Mutating a minibinder against a DUF2383 domain-containing protein

The target is a DUF2383 domain-containing protein from Verrucomicrobiota.

Target sequence: MKFANEKNISVLNNLIETCKDGAQGYARAAHEAKDPELARVFSDYATQRHQYIAELQQSVRAVGGDPEKHSSIAGSLHRGWINLKSALSSNEPHAVLAECERGEDAAVQNYRTALTEAELDLTTRALIQRQAAGVKEAHDRIKQLRDSVTYAQK

Starting minibinder sequence: MMEELLEKAIERAEKRKDEELAAYVYVAKAHYERGDTNQMSQLLSMLYNMLKSEAKSAENSKDEKKKETAKFEFEVIKELYKAFKEEMSQ

Co-folded model of the target and the binder:
Amino acid sequence: MKFANEKNISVLNNLIETCKDGAQGYARAAHEAKDPELARVFSDYATQRHQYIAELQQSVRAVGGDPEKHSSIAGSLHRGWINLKSALSSNEPHAVLAECERGEDAAVQNYRTALTEAELDLTTRALIQRQAAGVKEAHDRIKQLRDSVTYAQK
Amino acid sequence: MMEELLEKAIERAEKRKDEELAAYVYVAKAHYERGDTNQMSQLLSMLYNMLKSEAKSAENSKDEKKKETAKFEFEVIKELYKAFKEEMSQ
Repeated sequence: MKFANEKNISVLNNLIETCKDGAQGYARAAHEAKDPELARVFSDYATQRHQYIAELQQSVRAVGGDPEKHSSIAGSLHRGWINLKSALSSNEPHAVLAECERGEDAAVQNYRTALTEAELDLTTRALIQRQAAGVKEAHDRIKQLRDSVTYAQK
Repeated sequence: MMEELLEKAIERAEKRKDEELAAYVYVAKAHYERGDTNQMSQLLSMLYNMLKSEAKSAENSKDEKKKETAKFEFEVIKELYKAFKEEMSQ
């Protein structure tokens, strides 16, 4: 019982950090975007990630944790979004979308890894499954935009 | 009025190198410029509650920088949220 709660908290905190990375990345992309359609997409996904953070934090509290004590765990994937600032400086939408896709690919994998944890309670697992589907949809849309005729690399 | 507050908030966050606060305001500005009042309201309400909780939690910290940063972030978002609600009530 005690170890099950600790595992739930660890998984949730890792996803909180994952969602914070995405929220920050999308926020910067929304701010720098010149294309109104991309600015809308980025700002909507940033808000989605804030909603996911709030839900995950509530779940941490529900299982007796404190989401303010830990921001990440060892072994989590934090490789995405690294080159976003450089991509934004290029003023090339394809490059920005490529960095967003890389960040979302890491997020999809982090959610997939979280769902392999056998000791998640049913409520926590259901929440993570729903958020995983939303992150996957965001990933696929970003990838589609990156590869579209409008934004493909020239 | 709201546009000026958003720009001032961004300038203050960037000058302090507060990347998290800057990101919050970037999204708020994007929603506001589109006229997306539902997303703006949802975002500011969530940020208000989150930052209030973080500022309260930070009061128990021995780290003075953490306390000062948490208060600053909450006060900026609180100002934006109040101004937005006043605009919507007109």

Every structure and every change in binding described here was predicted by computation, and none was measured.

The first variant introduced Q39D into the starting design, which served as the reference, meaning the best design so far. Q39, on the binder's third helix, had formed a hydrogen bond with the target's D44. The mutation unfavorably shifted predicted binding. The new aspartate sat close to D44, so a hydrogen bond had been exchanged for two neighboring negative charges. That probably outweighed the contacts gained elsewhere, including a salt bridge from binder E20 to target K20.

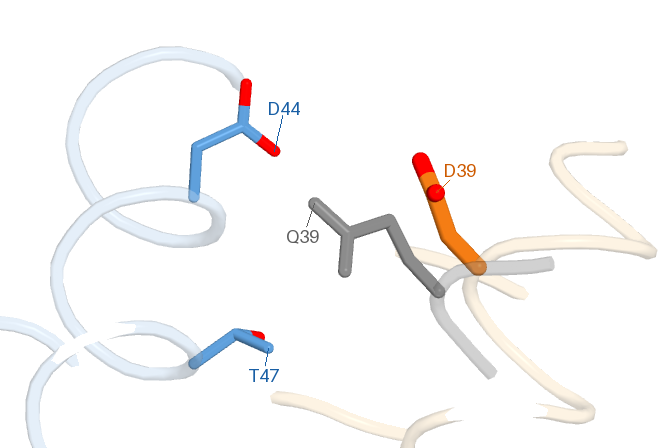
Binder mutation Q39D near target D44 and T47, with the old side chain in gray, the new one in orange and the target's residues in blue. Here and below, any dashes link polar atoms that lie close in one sampled model; the text counts only contacts that most of the models share.

The next variant paired Y26H with R34Q, both on the binder's second helix. Y26 had packed against target A27, R28 and H31 and hydrogen-bonded to R28, while R34 had rested against target R40. With these mutations, the binder was expected to bind far less tightly. No reliable bound structure emerged. Both replacements are smaller and may have given up packing, but their effects could not be separated.

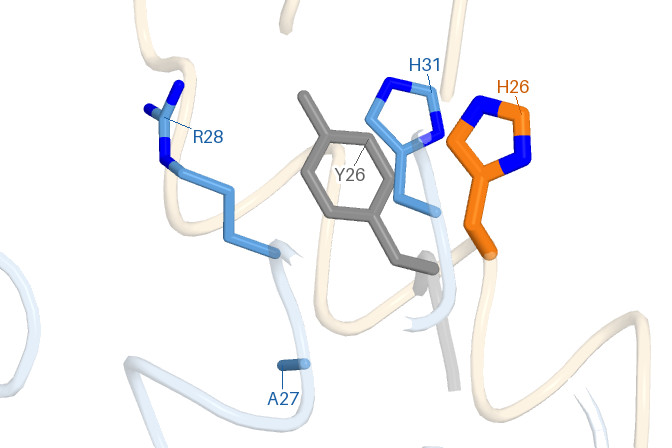
Binder mutation Y26H with target A27, R28 and H31.

Y26Q was then combined with E54H. This changed the same tyrosine along with a third-helix glutamate that only grazed target Q57 and E68. Under the pair, predicted affinity went down sharply, and the binder could not be placed with confidence. Glutamine can form hydrogen bonds but lacks tyrosine's broad, flat ring, which may have mattered, although E54H could also have contributed.

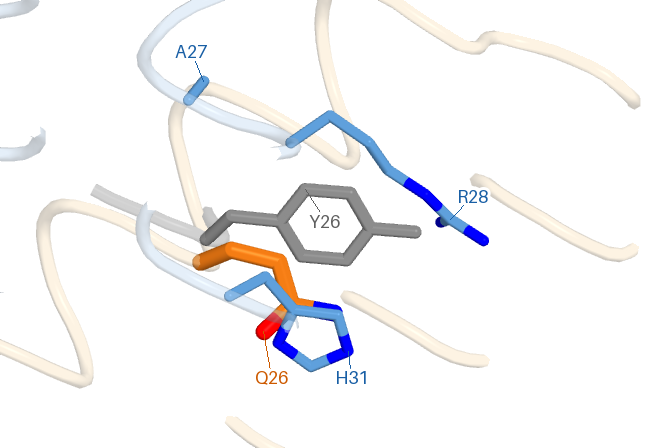
Binder mutation Y26Q with target A27, R28 and H31, the variant superimposed on the earlier design's pose.

Another variant joined Y26F to H31Q. The binder's H31, on the same helix as the tyrosine, had packed against target S43 and hydrogen-bonded to T47. The prediction, in short, was much worse binding. The bound arrangement was again uncertain. Each mutation altered a group that had made a hydrogen bond to the target, so either could have been costly.

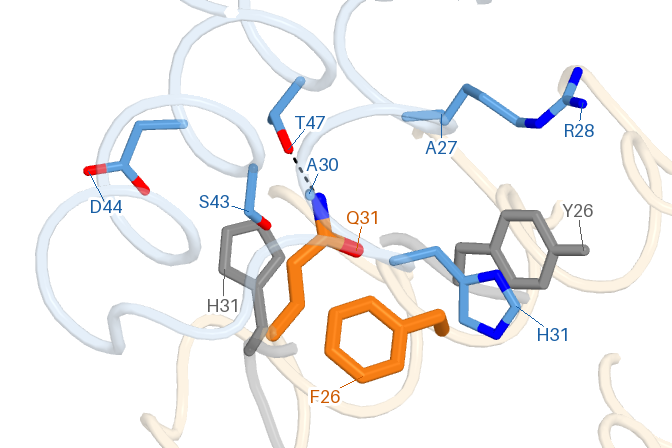
Binder mutations Y26F and H31Q with target A27, R28, A30, H31, S43, D44 and T47.

Y26F was next tested alone, keeping the ring that had lain against target A27, R28 and H31 and removing only its hydroxyl. Predicted affinity stood far below that of the reference, with no trustworthy pose. This single change was therefore enough for a large loss. The hydroxyl may have helped seat the ring beside R28, which would mean that this site called for more than an aromatic surface.

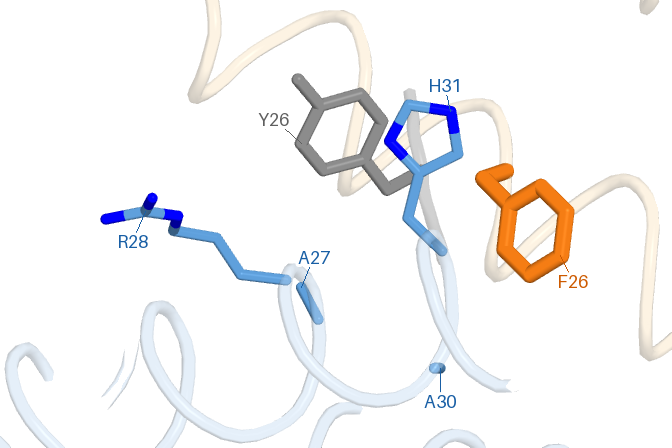
Binder mutation Y26F with target A27, R28, A30 and H31.

E14Q changed a glutamate on the binder's first helix that had made only glancing contact with target R28 and H31. Placed in the reference, it shifted predicted binding very unfavorably, and the complex could not be modelled with confidence. Glutamine is similar in shape but neutral, so a longer-range attraction to R28 may have been lost. The faint original contacts did not explain so large an effect.

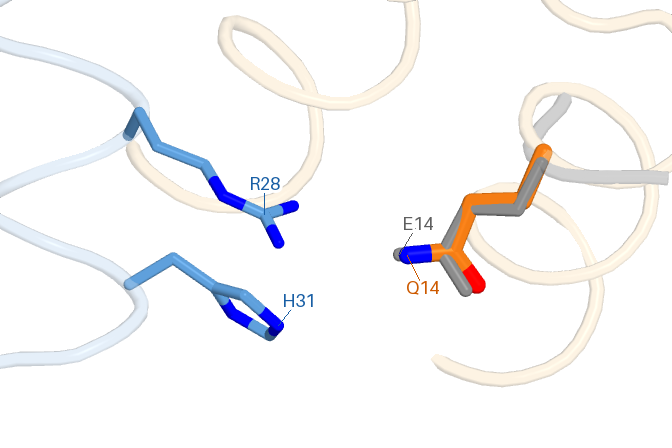
Binder mutation E14Q with target R28 and H31, the variant overlaid on the earlier design's pose.

E19L and V27W came together on the second helix. Binder E19 had brushed target Q24, whereas V27 had fitted against target A27, S43 and A46. With both mutations, the binder was expected to bind much less tightly. No dependable pose was found. Tryptophan may have been too bulky for a place where valine already met small target side chains, though the loss of E19's charge remained another possible cause.

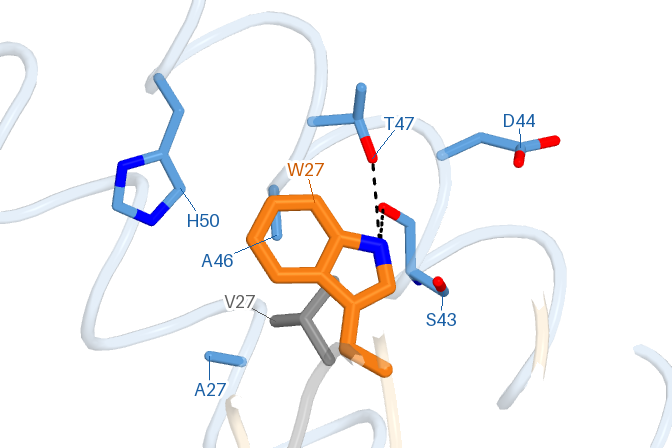
Binder mutation V27W with target A27, S43, D44, A46, T47 and H50.

I10S replaced a first-helix isoleucine that had only just reached the target's H31. Under this mutation, computed affinity fell steeply. The serine made no lasting contact with the target, and the second helix's contacts changed: binder Y26 left target A27 and R28 for A30, and binder V27 lost target A46. The isoleucine may have supported the binder's own helix packing, a job for which a small polar residue is poorly suited.

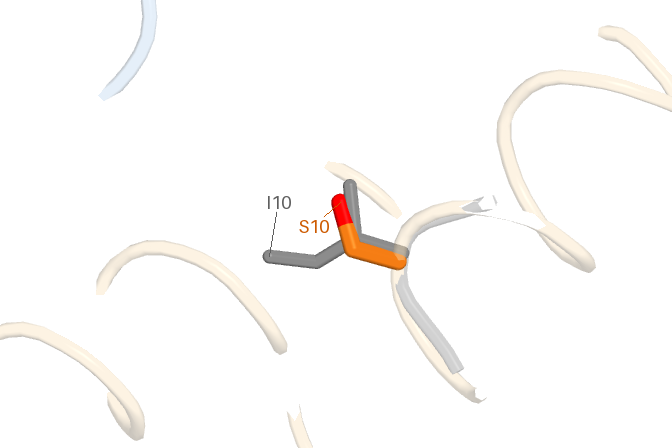
Binder mutation I10S, with the old binder superimposed on the new pose and no target residue near enough to be drawn.

The following variant carried E14Y and Q42L. Binder E14 had lain at the edge of target R28 and H31, and Q42, on the third helix, had lightly touched target T47 and Q51. The predicted result was much worse binding. Both new residues made contacts, Y14 hydrogen-bonding to target H31 and L42 packing against T47, and binder E19 gained a salt bridge to R28. However, binder Y26 lost its packing on target A27 and R28, as it had with I10S. New contacts at the margins apparently could not make up for disturbing that tyrosine.

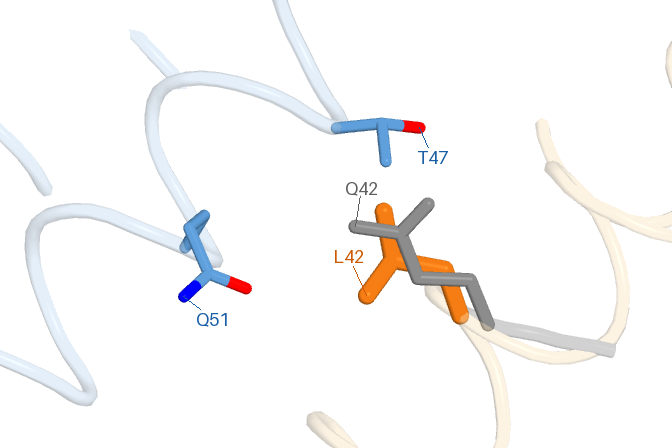
Binder mutation Q42L with target T47 and Q51.

Q39N and E54R were tried together on the third helix. Binder Q39 had hydrogen-bonded to target D44, and E54 had been in marginal contact with target Q57 and E68. Predicted affinity after these mutations stood far below that of the reference. The shorter N39 scarcely reached D44. R54 packed against E68 and formed a salt bridge with it, but also came near the positive charge of target K20. The lost hydrogen bond, that repulsion or both may have outweighed the new salt bridge.

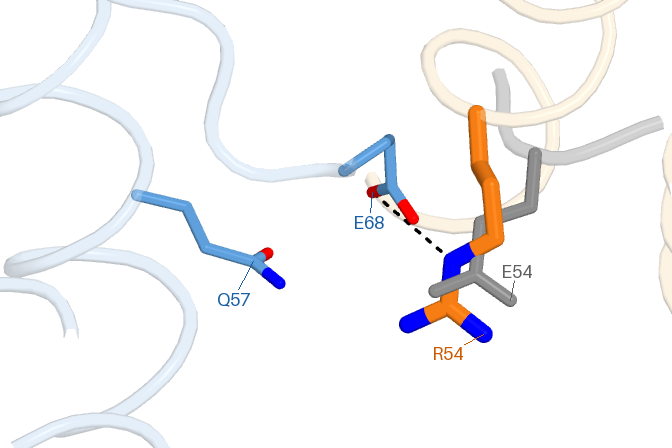
Binder mutation E54R with target Q57 and E68.

K66R changed a lysine on the binder's fourth helix that had no persistent contact with the target. The mutation favorably shifted predicted binding, and this variant became the reference. R66 formed a salt bridge with target D66 and packed against E68, both in a loop. Arginine keeps lysine's charge but spreads it over a broad group with more hydrogen-bond donors, which probably suited this acidic patch. Elsewhere, binder E20 gained a salt bridge to target K20, binder L43 packed against target T47, and binder M50 met target A54.

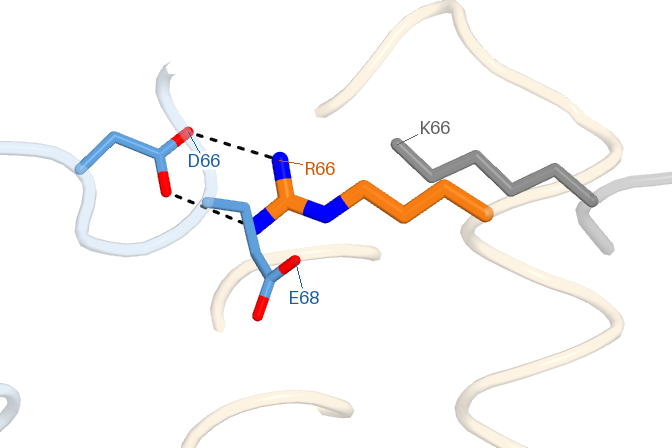
Binder mutation K66R with target D66 and E68.

Y26F was revisited with R66 in place. In this reference, the tyrosine had packed against target A27, R28 and H31 without the hydrogen bond to R28. With the mutation, the binder was expected to bind less tightly. This time a pose was obtained, in which F26 kept only its packing on target H31. Tyrosine was thus preferred in both backgrounds, perhaps because its hydroxyl helped position the ring even without a steady hydrogen bond.

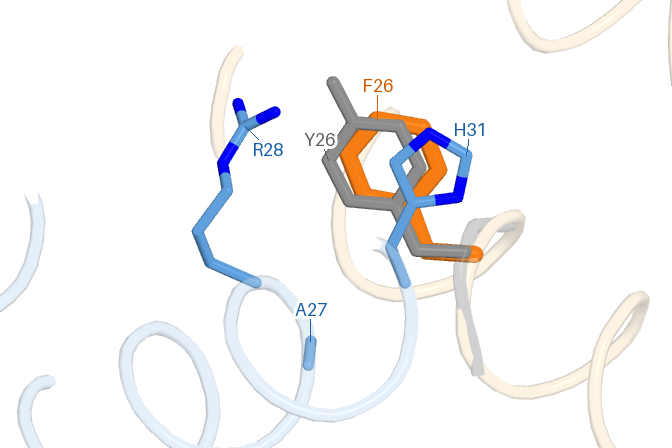
Binder mutation Y26F with target A27, R28 and H31.

E20I replaced the second-helix glutamate that had formed a salt bridge with target K20. Under this mutation, predicted affinity dropped greatly, and no convincing bound structure remained. Isoleucine cannot pair with a charge, so the likely cost was the salt bridge, with a greasy side chain left facing the lysine.

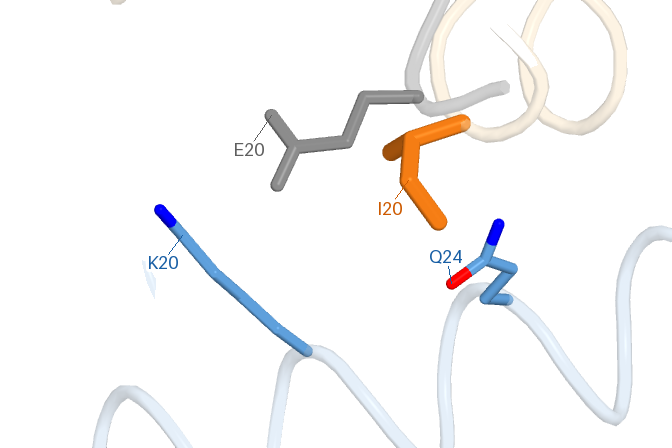
Binder mutation E20I with target K20 and Q24, the variant laid over the earlier design's pose.

M46L changed a third-helix methionine that had packed against target H50, Q51 and A54. The prediction came down to better binding, and this variant, carrying R66 and L46, became the reference. Leucine kept the packing on H50 and Q51 but no longer reached A54. The contacts alone did not account for the gain. Leucine is less flexible than methionine and may have given up less freedom on binding.

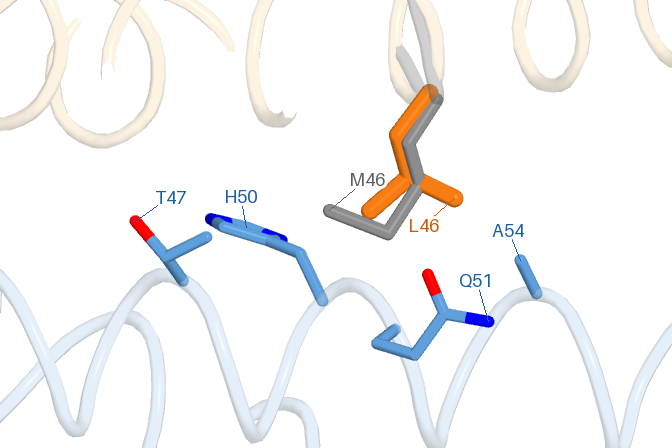
Binder mutation M46L with target T47, H50, Q51 and A54.

A30Q was then paired with M50Y. The binder's A30, on the second helix, had skimmed target A30 and S43, and M50, on the third, had packed against target A54. Predicted affinity stood far below that of the reference. Q30 hardly touched S43, Y50 only grazed target K20, H50 and Q57, and the binder moved on the target. Despite some new second-helix contacts, the salt bridge from binder E20 was lost, as was the packing of binder A23 on target Q24 and binder Y26 on target A27. Either larger side chain may have pushed the binder out of position.

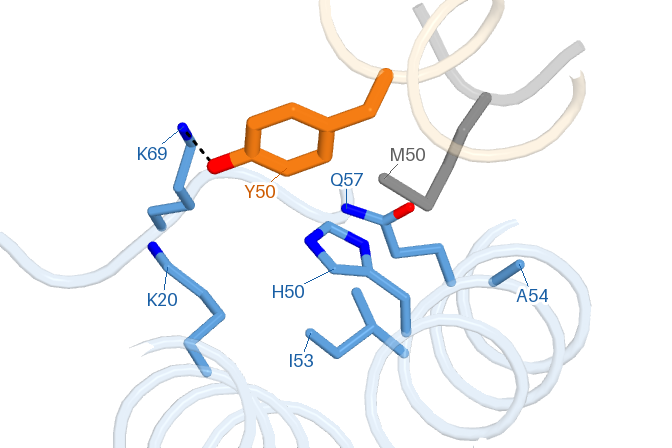
Binder mutation M50Y with target K20, H50, I53, A54, Q57 and K69.

Q39D and L43F were combined on the third helix. In this reference, binder Q39 had only brushed target D44 and T47, while L43 had packed against target T47 and H50. Together the mutations favorably shifted predicted binding, and the variant became the reference. F43 retained both packing partners and D39 again lay near the like charge of D44, while binder V27 lost packing on target S43 and A46, and binder H31 on S43. The aromatic ring may have fitted better against H50, and Q39 no longer had a hydrogen bond to lose. Still, L43F was never tested alone and Q39D had been unfavorable in a different background, so the gain could be assigned only to the pair.

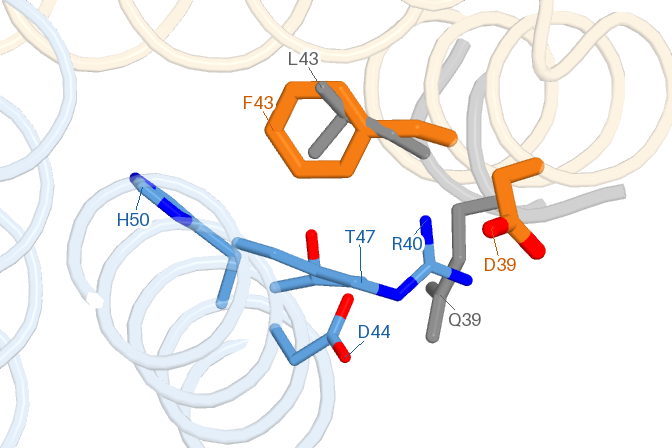
Binder mutations L43F and Q39D with target R40, D44, T47 and H50.

That variant was the best overall, carrying Q39D, L43F, M46L and K66R. It was predicted to bind far better than the starting design, and its interface was modelled with confidence.

Final minibinder sequence: MMEELLEKAIERAEKRKDEELAAYVYVAKAHYERGDTNDMSQFLSLLYNMLKSEAKSAENSKDEKRKETAKFEFEVIKELYKAFKEEMSQ

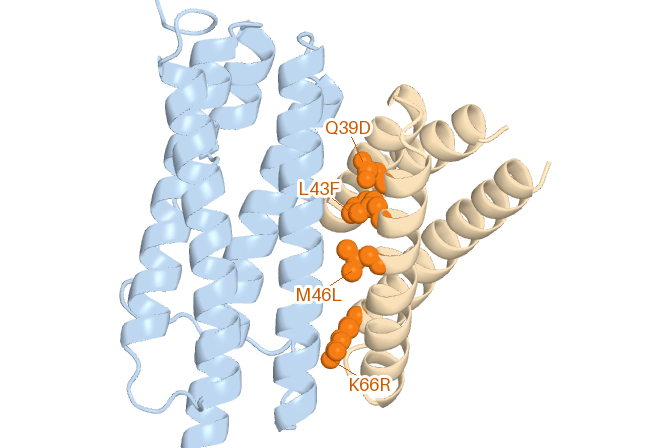
The whole final complex, with the target in pale blue, the binder in pale orange and the side chains that differ from the start as orange spheres.

For this target, the predictions favored a binder that packed its second and third helices against the target's helices. On the second, they favored tyrosine at 26 against target A27, R28 and H31, flanked by compact A23 and V27, with binder H31 hydrogen-bonding to target T47. Binder Y24, F43 and L46 gathered around target H50, and binder M50 covered target A54, suggesting a preference for aromatic and hydrophobic side chains there.

Around this core, the predictions favored complementary charges, especially glutamate at binder position 20 for target K20 and arginine at 66 for target D66 and E68. The best design also paired binder D36 with target R40 and binder E54 with target R61. The predictions argued against replacing binder Y26, even with phenylalanine, against removing the charge of E14 or E20, and against shrinking I10 to serine. Larger residues at binder positions 27, 30 and 50 were suspect, though tried only alongside other mutations, and aspartate at 39 was favored only in company with F43.